Side-chain substitutions in a minibinder against a leucine-rich repeat protein

The site on leucine-rich repeat and death domain-containing protein 1 (from Boreoeutheria) poses a mixed chemical problem. A short strand offers backbone hydrogen bonds, while the neighboring loops and helix set aliphatic side chains among charged and amide groups. A binder has to cover the nonpolar surface without leaving buried polar groups unpaired.

Target sequence: MTQLKELDISNNAIREIPRNIGELRNLVSLHAYNNQISYLPPSLLSLNDLQQLNLSGNNLTALPSAIYNLFSLKEINFDDNPLLRPPMEICKGKQLYTIARYLQRADERDGLQHHS

Starting binder, 66 residues: PSAEERPRARVRLVEAVIRRLVTLFPSDLRGPTAVFELRDGGVNAEYLIVLDDAGELRVRVSETDE

This is the structural model for those sequences.
Amino acid sequence: MTQLKELDISNNAIREIPRNIGELRNLVSLHAYNNQISYLPPSLLSLNDLQQLNLSGNNLTALPSAIYNLFSLKEINFDDNPLLRPPMEICKGKQLYTIARYLQRADERDGLQHHS
Amino acid sequence: PSAEERPRARVRLVEAVIRRLVTLFPSDLRGPTAVFELRDGGVNAEYLIVLDDAGELRVRVSETDE
Repeated sequence: MTQLKELDISNNAIREIPRNIGELRNLVSLHAYNNQISYLPPSLLSLNDLQQLNLSGNNLTALPSAIYNLFSLKEINFDDNPLLRPPMEICKGKQLYTIARYLQRADERDGLQHHS
Repeated sequence: PSAEERPRARVRLVEAVIRRLVTLFPSDLRGPTAVFELRDGGVNAEYLIVLDDAGELRVRVSETDE
């Protein structure tokens, strides 16, 4: 059934989203909050129709740079994750563009000479 | 199953639900709500399929302790 629009796998104590998530090609909303997810599979980042992604209450420490490839995203929630890159304050209530800009600036700081 | 084996079994159960959803045809759903159960290694998952009035499908997956 490739017509599925909304999947809710929240509260399942999973440590990862299964890689076959990408077979739900028309998915618009994914709710995976209150799990133990520590990374995002590449197949998730190819869901071009995805508009809502709720990953609150998980174990994410960093966001993959490829997350900006989800150009249809309108709502993203990473609240209550131990995020270091970007810091949680940057993610809260922000548009994907704002988060991507932060990650770009953070990469530039880490790549710059501190003294010359 | 050990505390380490349960999380892996839960991922396999969610994967199996997705696989079933890929092969399920909308015509197989006779009512607005259908409930299914899957088991793997002493871990159970229940998934609820809801067909709303707009014809859109929503699925929720829940672990069961029984």

All structures and outcomes here come from computational prediction, and none from experiment. In the starting model, the binder's first helix lies across the target's loops, and its third strand pairs with the target's strand at Glu6 and Asp8. Each variant is made from and compared with the best design so far, called the parent.

I18V is expected to weaken the complex greatly. In the parent, Ile18 of the binder's helix sits among target Leu7, Pro18, Asn20, Ile21 and Leu24. Valine keeps the branched shape but is one carbon shorter, and may underfill this largely nonpolar hollow, although the variant cannot be placed reliably enough to tell. Ile18 stays.

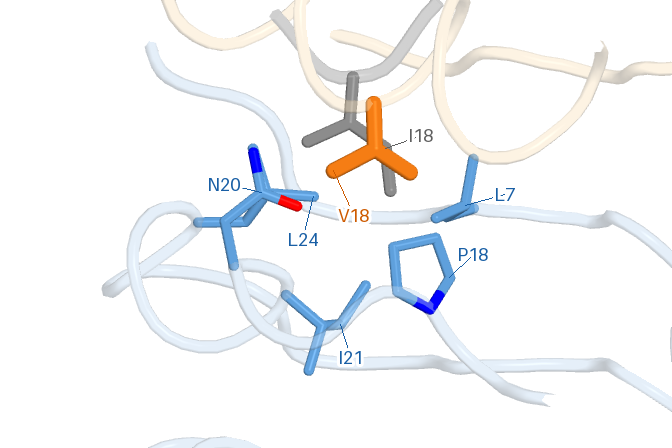
I18V, with the old side chain in gray, the new one in orange, and target Leu7, Pro18, Asn20, Ile21 and Leu24 in blue. Dashes in these pictures mark polar contacts in a single prediction; a bond that most other predictions lack is treated as absent in the text.

Consider V22R, for which the predicted affinity is far below the parent's. Binder Val22, late in the helix, makes a main-chain hydrogen bond with target Met1. No dependable arrangement of the complex emerges with arginine, which suggests that a long, charged side chain fits poorly where the backbones approach so closely. The parent is kept.

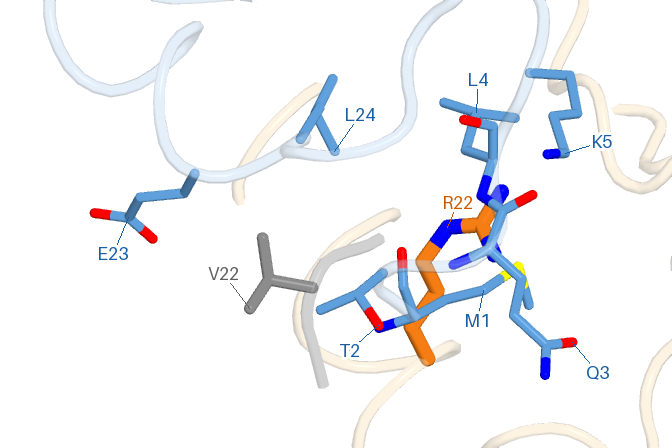
V22R laid onto the parent's pose, with target Met1 to Lys5, Glu23 and Leu24.

With F36R, predicted binding moves sharply downward. Phe36, on the binder's first strand, has no persistent contact with the target, and the variant's placement is uncertain, so contacts do not explain the loss. The aromatic ring may support the binder's own fold in a way that arginine cannot. Phe36 is retained.

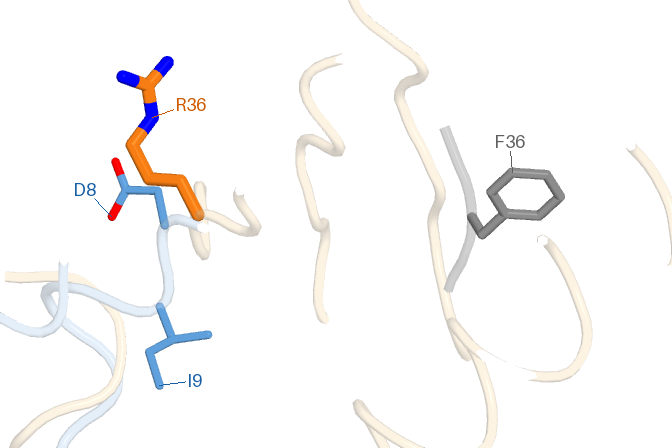
F36R laid onto the parent's pose, with target Asp8 and Ile9.

When P7A and L24Y are made together, modelled binding improves over the parent. Binder Ala7 rests against target Arg15 as proline did, whereas the loop residue Tyr24 gives up the leucine's contact with target Met1. Binder Ile18 also loses its contact with target Pro18. These losses do not account for a gain. Alanine generally suits a helix better than proline, but neither substitution can be credited alone. Both are carried forward.

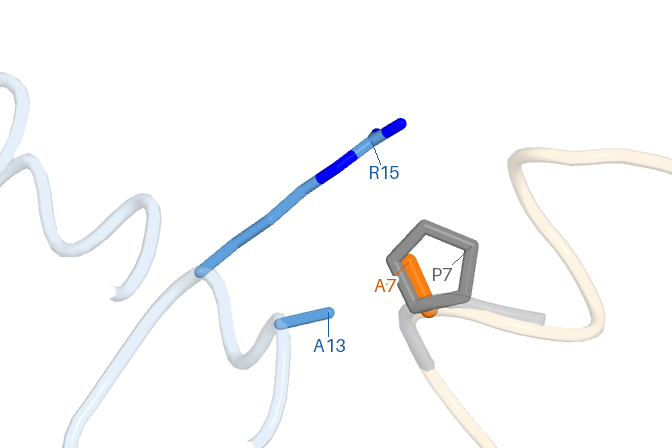
P7A, with target Ala13 and Arg15.

The R10Y variant is predicted to associate less readily than its parent. Arg10 of the binder's helix lies against target Ala13, and with tyrosine there the binding geometry is poorly defined. A rigid ring may be less able than a flexible arginine to follow this target loop. Arg10 stays.

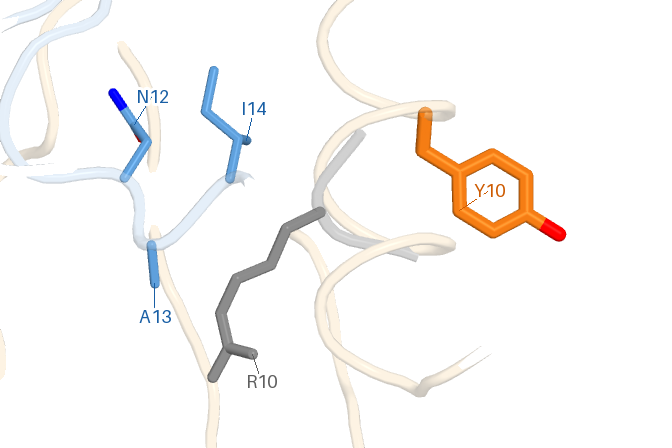
R10Y laid onto the parent's pose, with target Asn12, Ala13 and Ile14.

The F25R variant is computed to bind far more strongly than the parent. Neither residue at this binder loop position holds a steady contact with the target, although binder Leu21 now reaches target Leu4. The effect therefore seems indirect, perhaps because a charged, readily solvated side chain favors a different loop conformation. This variant becomes the parent.

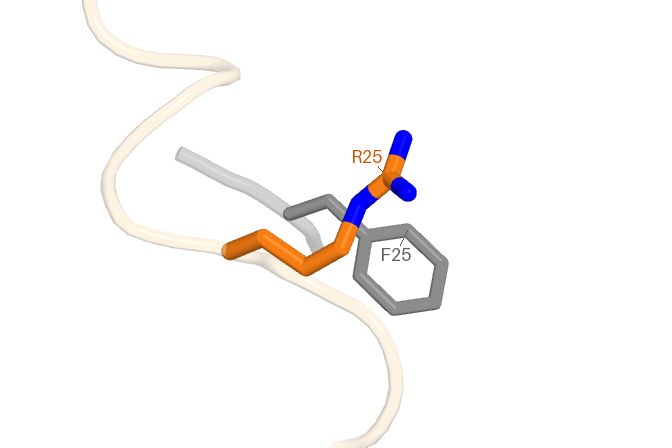
F25R, with no target residue near enough to be drawn.

A34P is expected to destabilize the complex severely. Position 34, in the binder's first strand, makes no lasting target contact before or after, but binder Leu21 loses its packing against target Leu4. Proline lacks an amide hydrogen and restricts the backbone, so it may distort the sheet that supports the interface. Ala34 is kept.

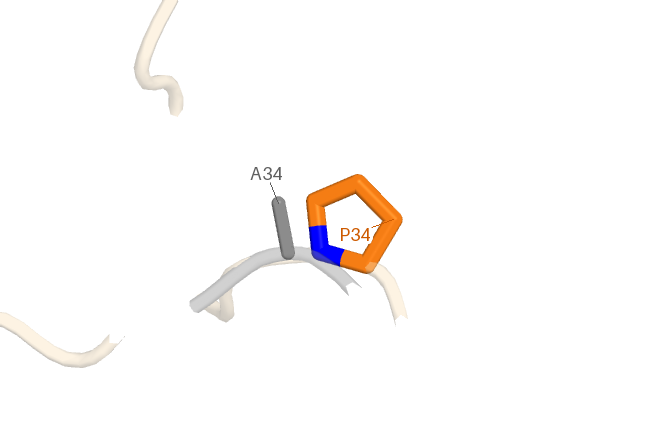
A34P, with no target residue close enough to appear.

For V61L, the predicted affinity is neither clearly raised nor lowered. Leucine in the binder's third strand preserves the backbone hydrogen bonds to target Asp8 and Asn12 but loses the valine's packing on Ile9. Binder Val11 meanwhile shifts from target Ile14 to Pro18. Intact strand pairing may be why the exchange is tolerated. The parent keeps Val61.

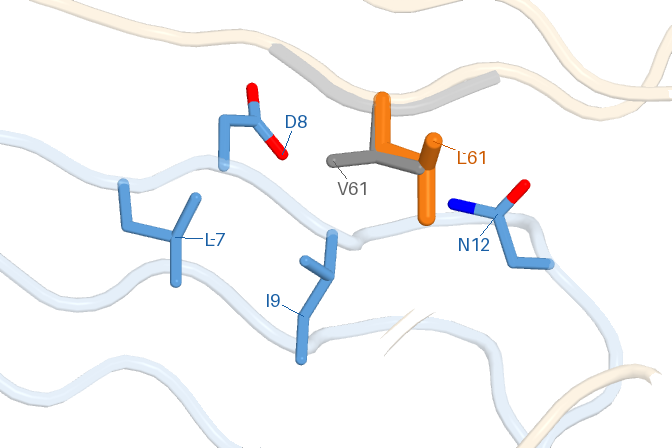
V61L, with target Leu7, Asp8, Ile9 and Asn12.

With Y24L and S62A, the computed direction of binding is downward. The restored binder Leu24 only grazes target Met1, which binder Pro26 now contacts, and Ala62 remains as marginal to target Asn12 as serine was. Alongside the earlier gain with P7A and L24Y, this is consistent with a preference for tyrosine at binder position 24, but neither variant isolates it. The pair is dropped.

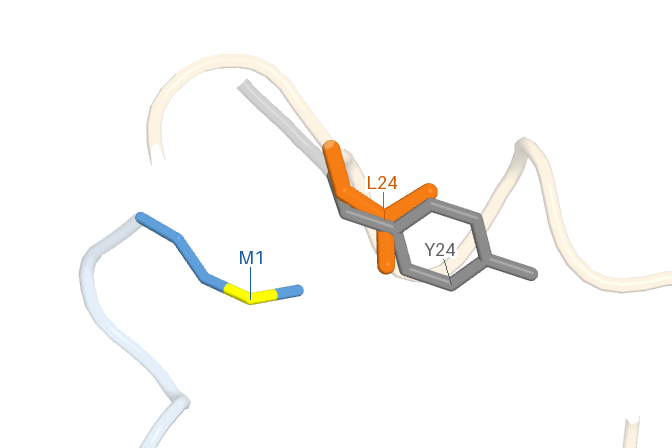
Y24L, with target Met1.

On combining E4D and V22W, modelled binding deteriorates markedly. Binder Asp4 keeps the salt bridge that glutamate made with target Arg15. Binder Val22 only brushes target Met1, Thr2, Glu23 and Leu24 in the parent, whereas tryptophan presses against Thr2 and Glu23. Binder Glu15 gains packing on target Asn20, but binder Leu21 parts from target Leu4. The bulky ring may displace the end of the helix, though the shorter acid could also contribute. Neither substitution is kept.

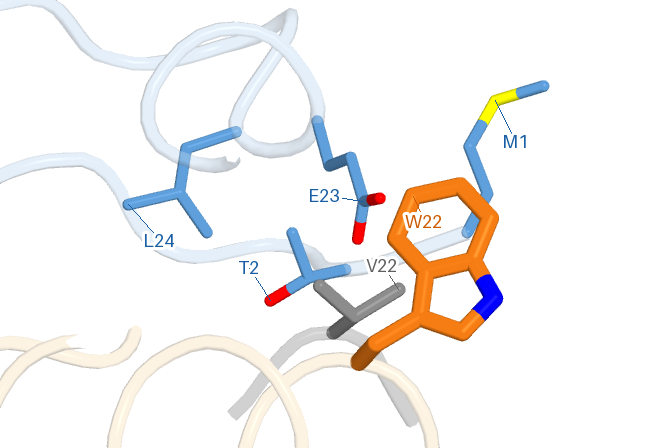
V22W, with target Met1, Thr2, Glu23 and Leu24.

The R58K variant is predicted to associate about as readily as the parent. Lysine in the binder's third strand lies against target Glu6 as arginine did, plausibly serving equally well as a positive charge beside the acid. Contacts from binder Leu21 to target Leu4 and from binder Pro26 to target Gln3 lapse without evident cost. Arg58 remains.

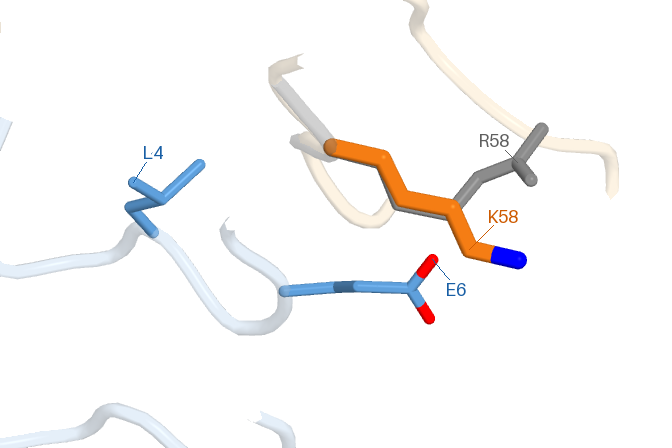
R58K, with target Leu4 and Glu6.

The variant carrying I18W and P26T is computed to bind much less strongly. In the parent, binder Ile18 nestles among target Leu7, Asn20, Ile21 and Leu24, and binder Pro26 meets target Gln3. The variant has no trustworthy placement. Given the result with valine, the hollow may demand a close match in size, but the loop substitution could share responsibility. The parent stands.

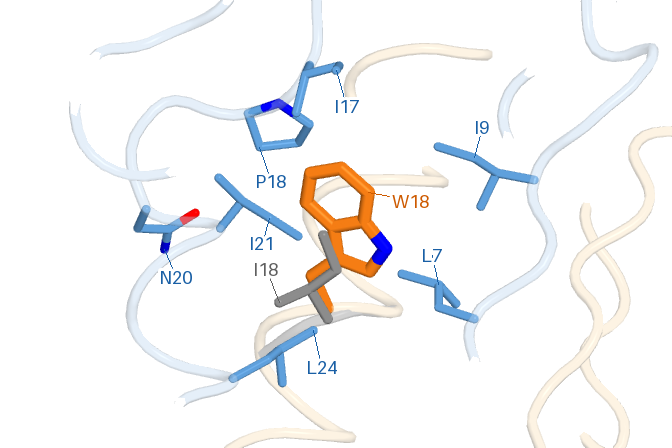
I18W, with target Leu7, Ile9, Ile17, Pro18, Asn20, Ile21 and Leu24.

V14A is expected to strengthen the complex. In the binder's helix, valine touched target Ile9 and Pro18, and alanine retains only Pro18. Binder Arg10 gains a hydrogen bond to the backbone of target Asn12, and binder Leu21 and Val22 form main-chain hydrogen bonds with target Met1. Binder Val11, Leu21 and Pro26 lose their packing on target Ile14, Leu4 and Gln3, respectively. The smaller side chain may let the helix settle into a better position for hydrogen bonding. V14A is carried forward.

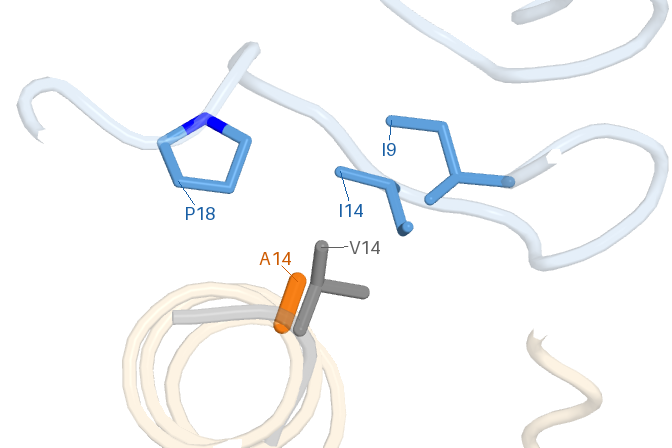
V14A, with target Ile9, Ile14 and Pro18.

Consider L57V, which leaves the predicted affinity essentially where it was. Leu57, in the binder's third strand, contacts target Met1 and Leu4 and pairs with the backbone of Lys5. Valine keeps these interactions and adds packing on target Gln3 and backbone hydrogen bonds with Gln3 and Glu6, while binder Leu21 regains target Leu4. Although valine suits a strand, the added contacts bring no clear benefit, and Leu57 stays.

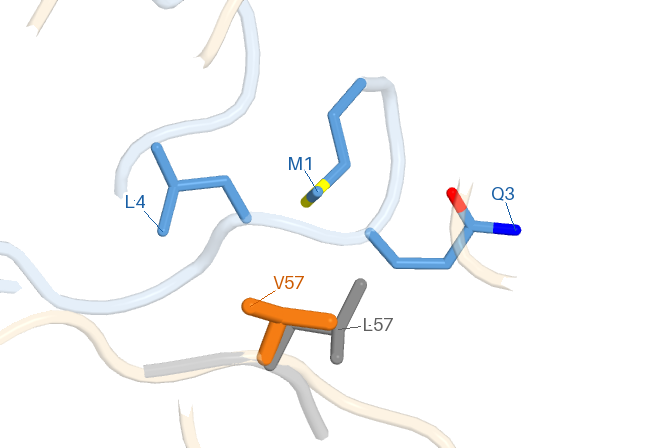
L57V, with target Met1, Gln3 and Leu4.

With E15D and E63K, predicted binding turns steeply downward. Binder Asp15 keeps the backbone hydrogen bond to target Asn20, trades packing on that residue for a further hydrogen bond, and touches target Pro18. Binder Lys63 keeps the interactions with target Asn12 but moves from Ile14 to Ala13, and the bond from binder Arg10 to target Asn12 disappears. Charge reversal near that arginine may unsettle it, although the two substitutions cannot be separated. Both glutamates are retained.

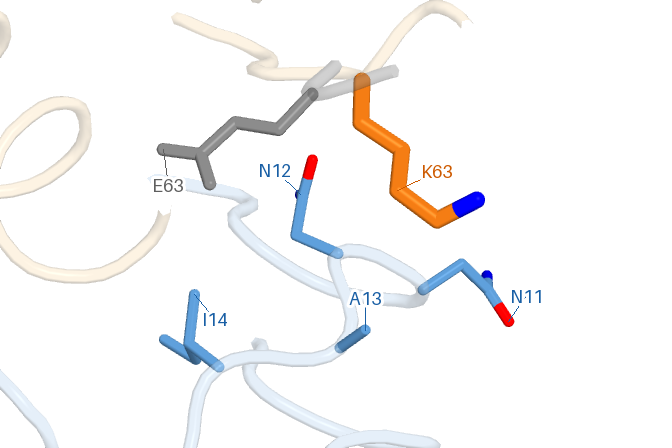
E63K, with target Asn11, Asn12, Ala13 and Ile14.

When V22Y is paired with V61Y, modelled binding deteriorates greatly. Binder Tyr22 leans on target Glu23 and loses the main-chain bond to Met1, while binder Tyr61 keeps the valine's contacts with target Asp8, Ile9 and Asn12. Binder Arg10 and Leu21 lose their hydrogen bonds to target Asn12 and Met1, and binder Ile18 separates from target Leu7. One or both rings may be prying the helix from its seat. The pair is not adopted.

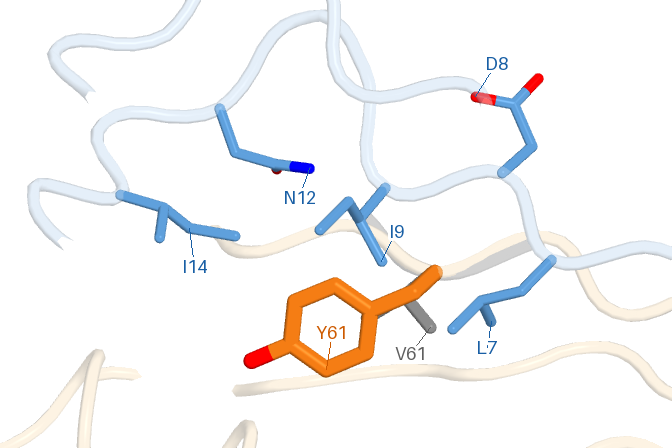
V61Y, with target Leu7, Asp8, Ile9, Asn12 and Ile14.

The best design overall carries P7A, V14A, L24Y and F25R, and is predicted to bind far better than the starting binder, with a confidently modelled interface.

Its sequence is: PSAEERARARVRLAEAVIRRLVTYRPSDLRGPTAVFELRDGGVNAEYLIVLDDAGELRVRVSETDE

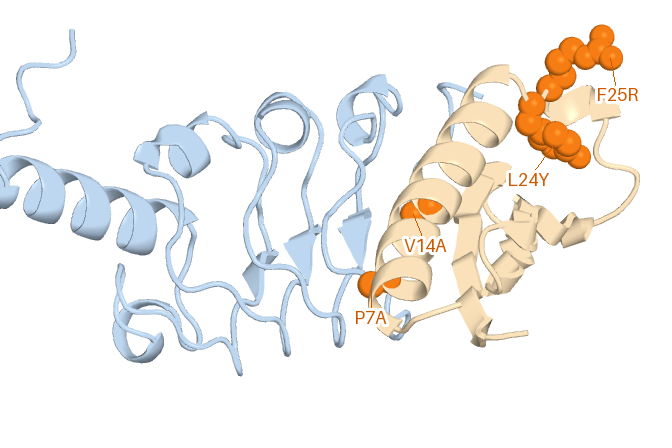
The whole final complex, with the target in pale blue, the binder in pale orange, and side chains that differ from the start as orange spheres.

The predictions favor a binder that holds this target with a helix and a paired strand. On the helix they favor isoleucine at position 18, in the hollow formed by target Leu7, Pro18, Asn20, Ile21 and Leu24, with a small alanine at 14 and a compact valine at 22. Around these, binder Glu4 pairs with target Arg15, binder Arg10 bonds to the backbone of target Asn12, and binder Glu15 meets target Asn20. Binder Leu21, Val22 and, in the final model, Tyr24 hold target Met1 through main-chain hydrogen bonds.

Along the strand, binder positions 57, 59 and 61 pair with the target backbone and carry aliphatic side chains. Leucine and valine serve about equally at 57 and 61, as do arginine and lysine at 58, beside target Glu6. Away from direct contact, the predictions prefer arginine to phenylalanine at binder position 25 and the reverse at 36. They disfavor valine at 18, arginine at 22, tyrosine at 10 and proline at 34. Large aromatic residues at 18, 22 or 61, and the combination of Asp15 with Lys63, also look best avoided, though that evidence comes only from paired substitutions.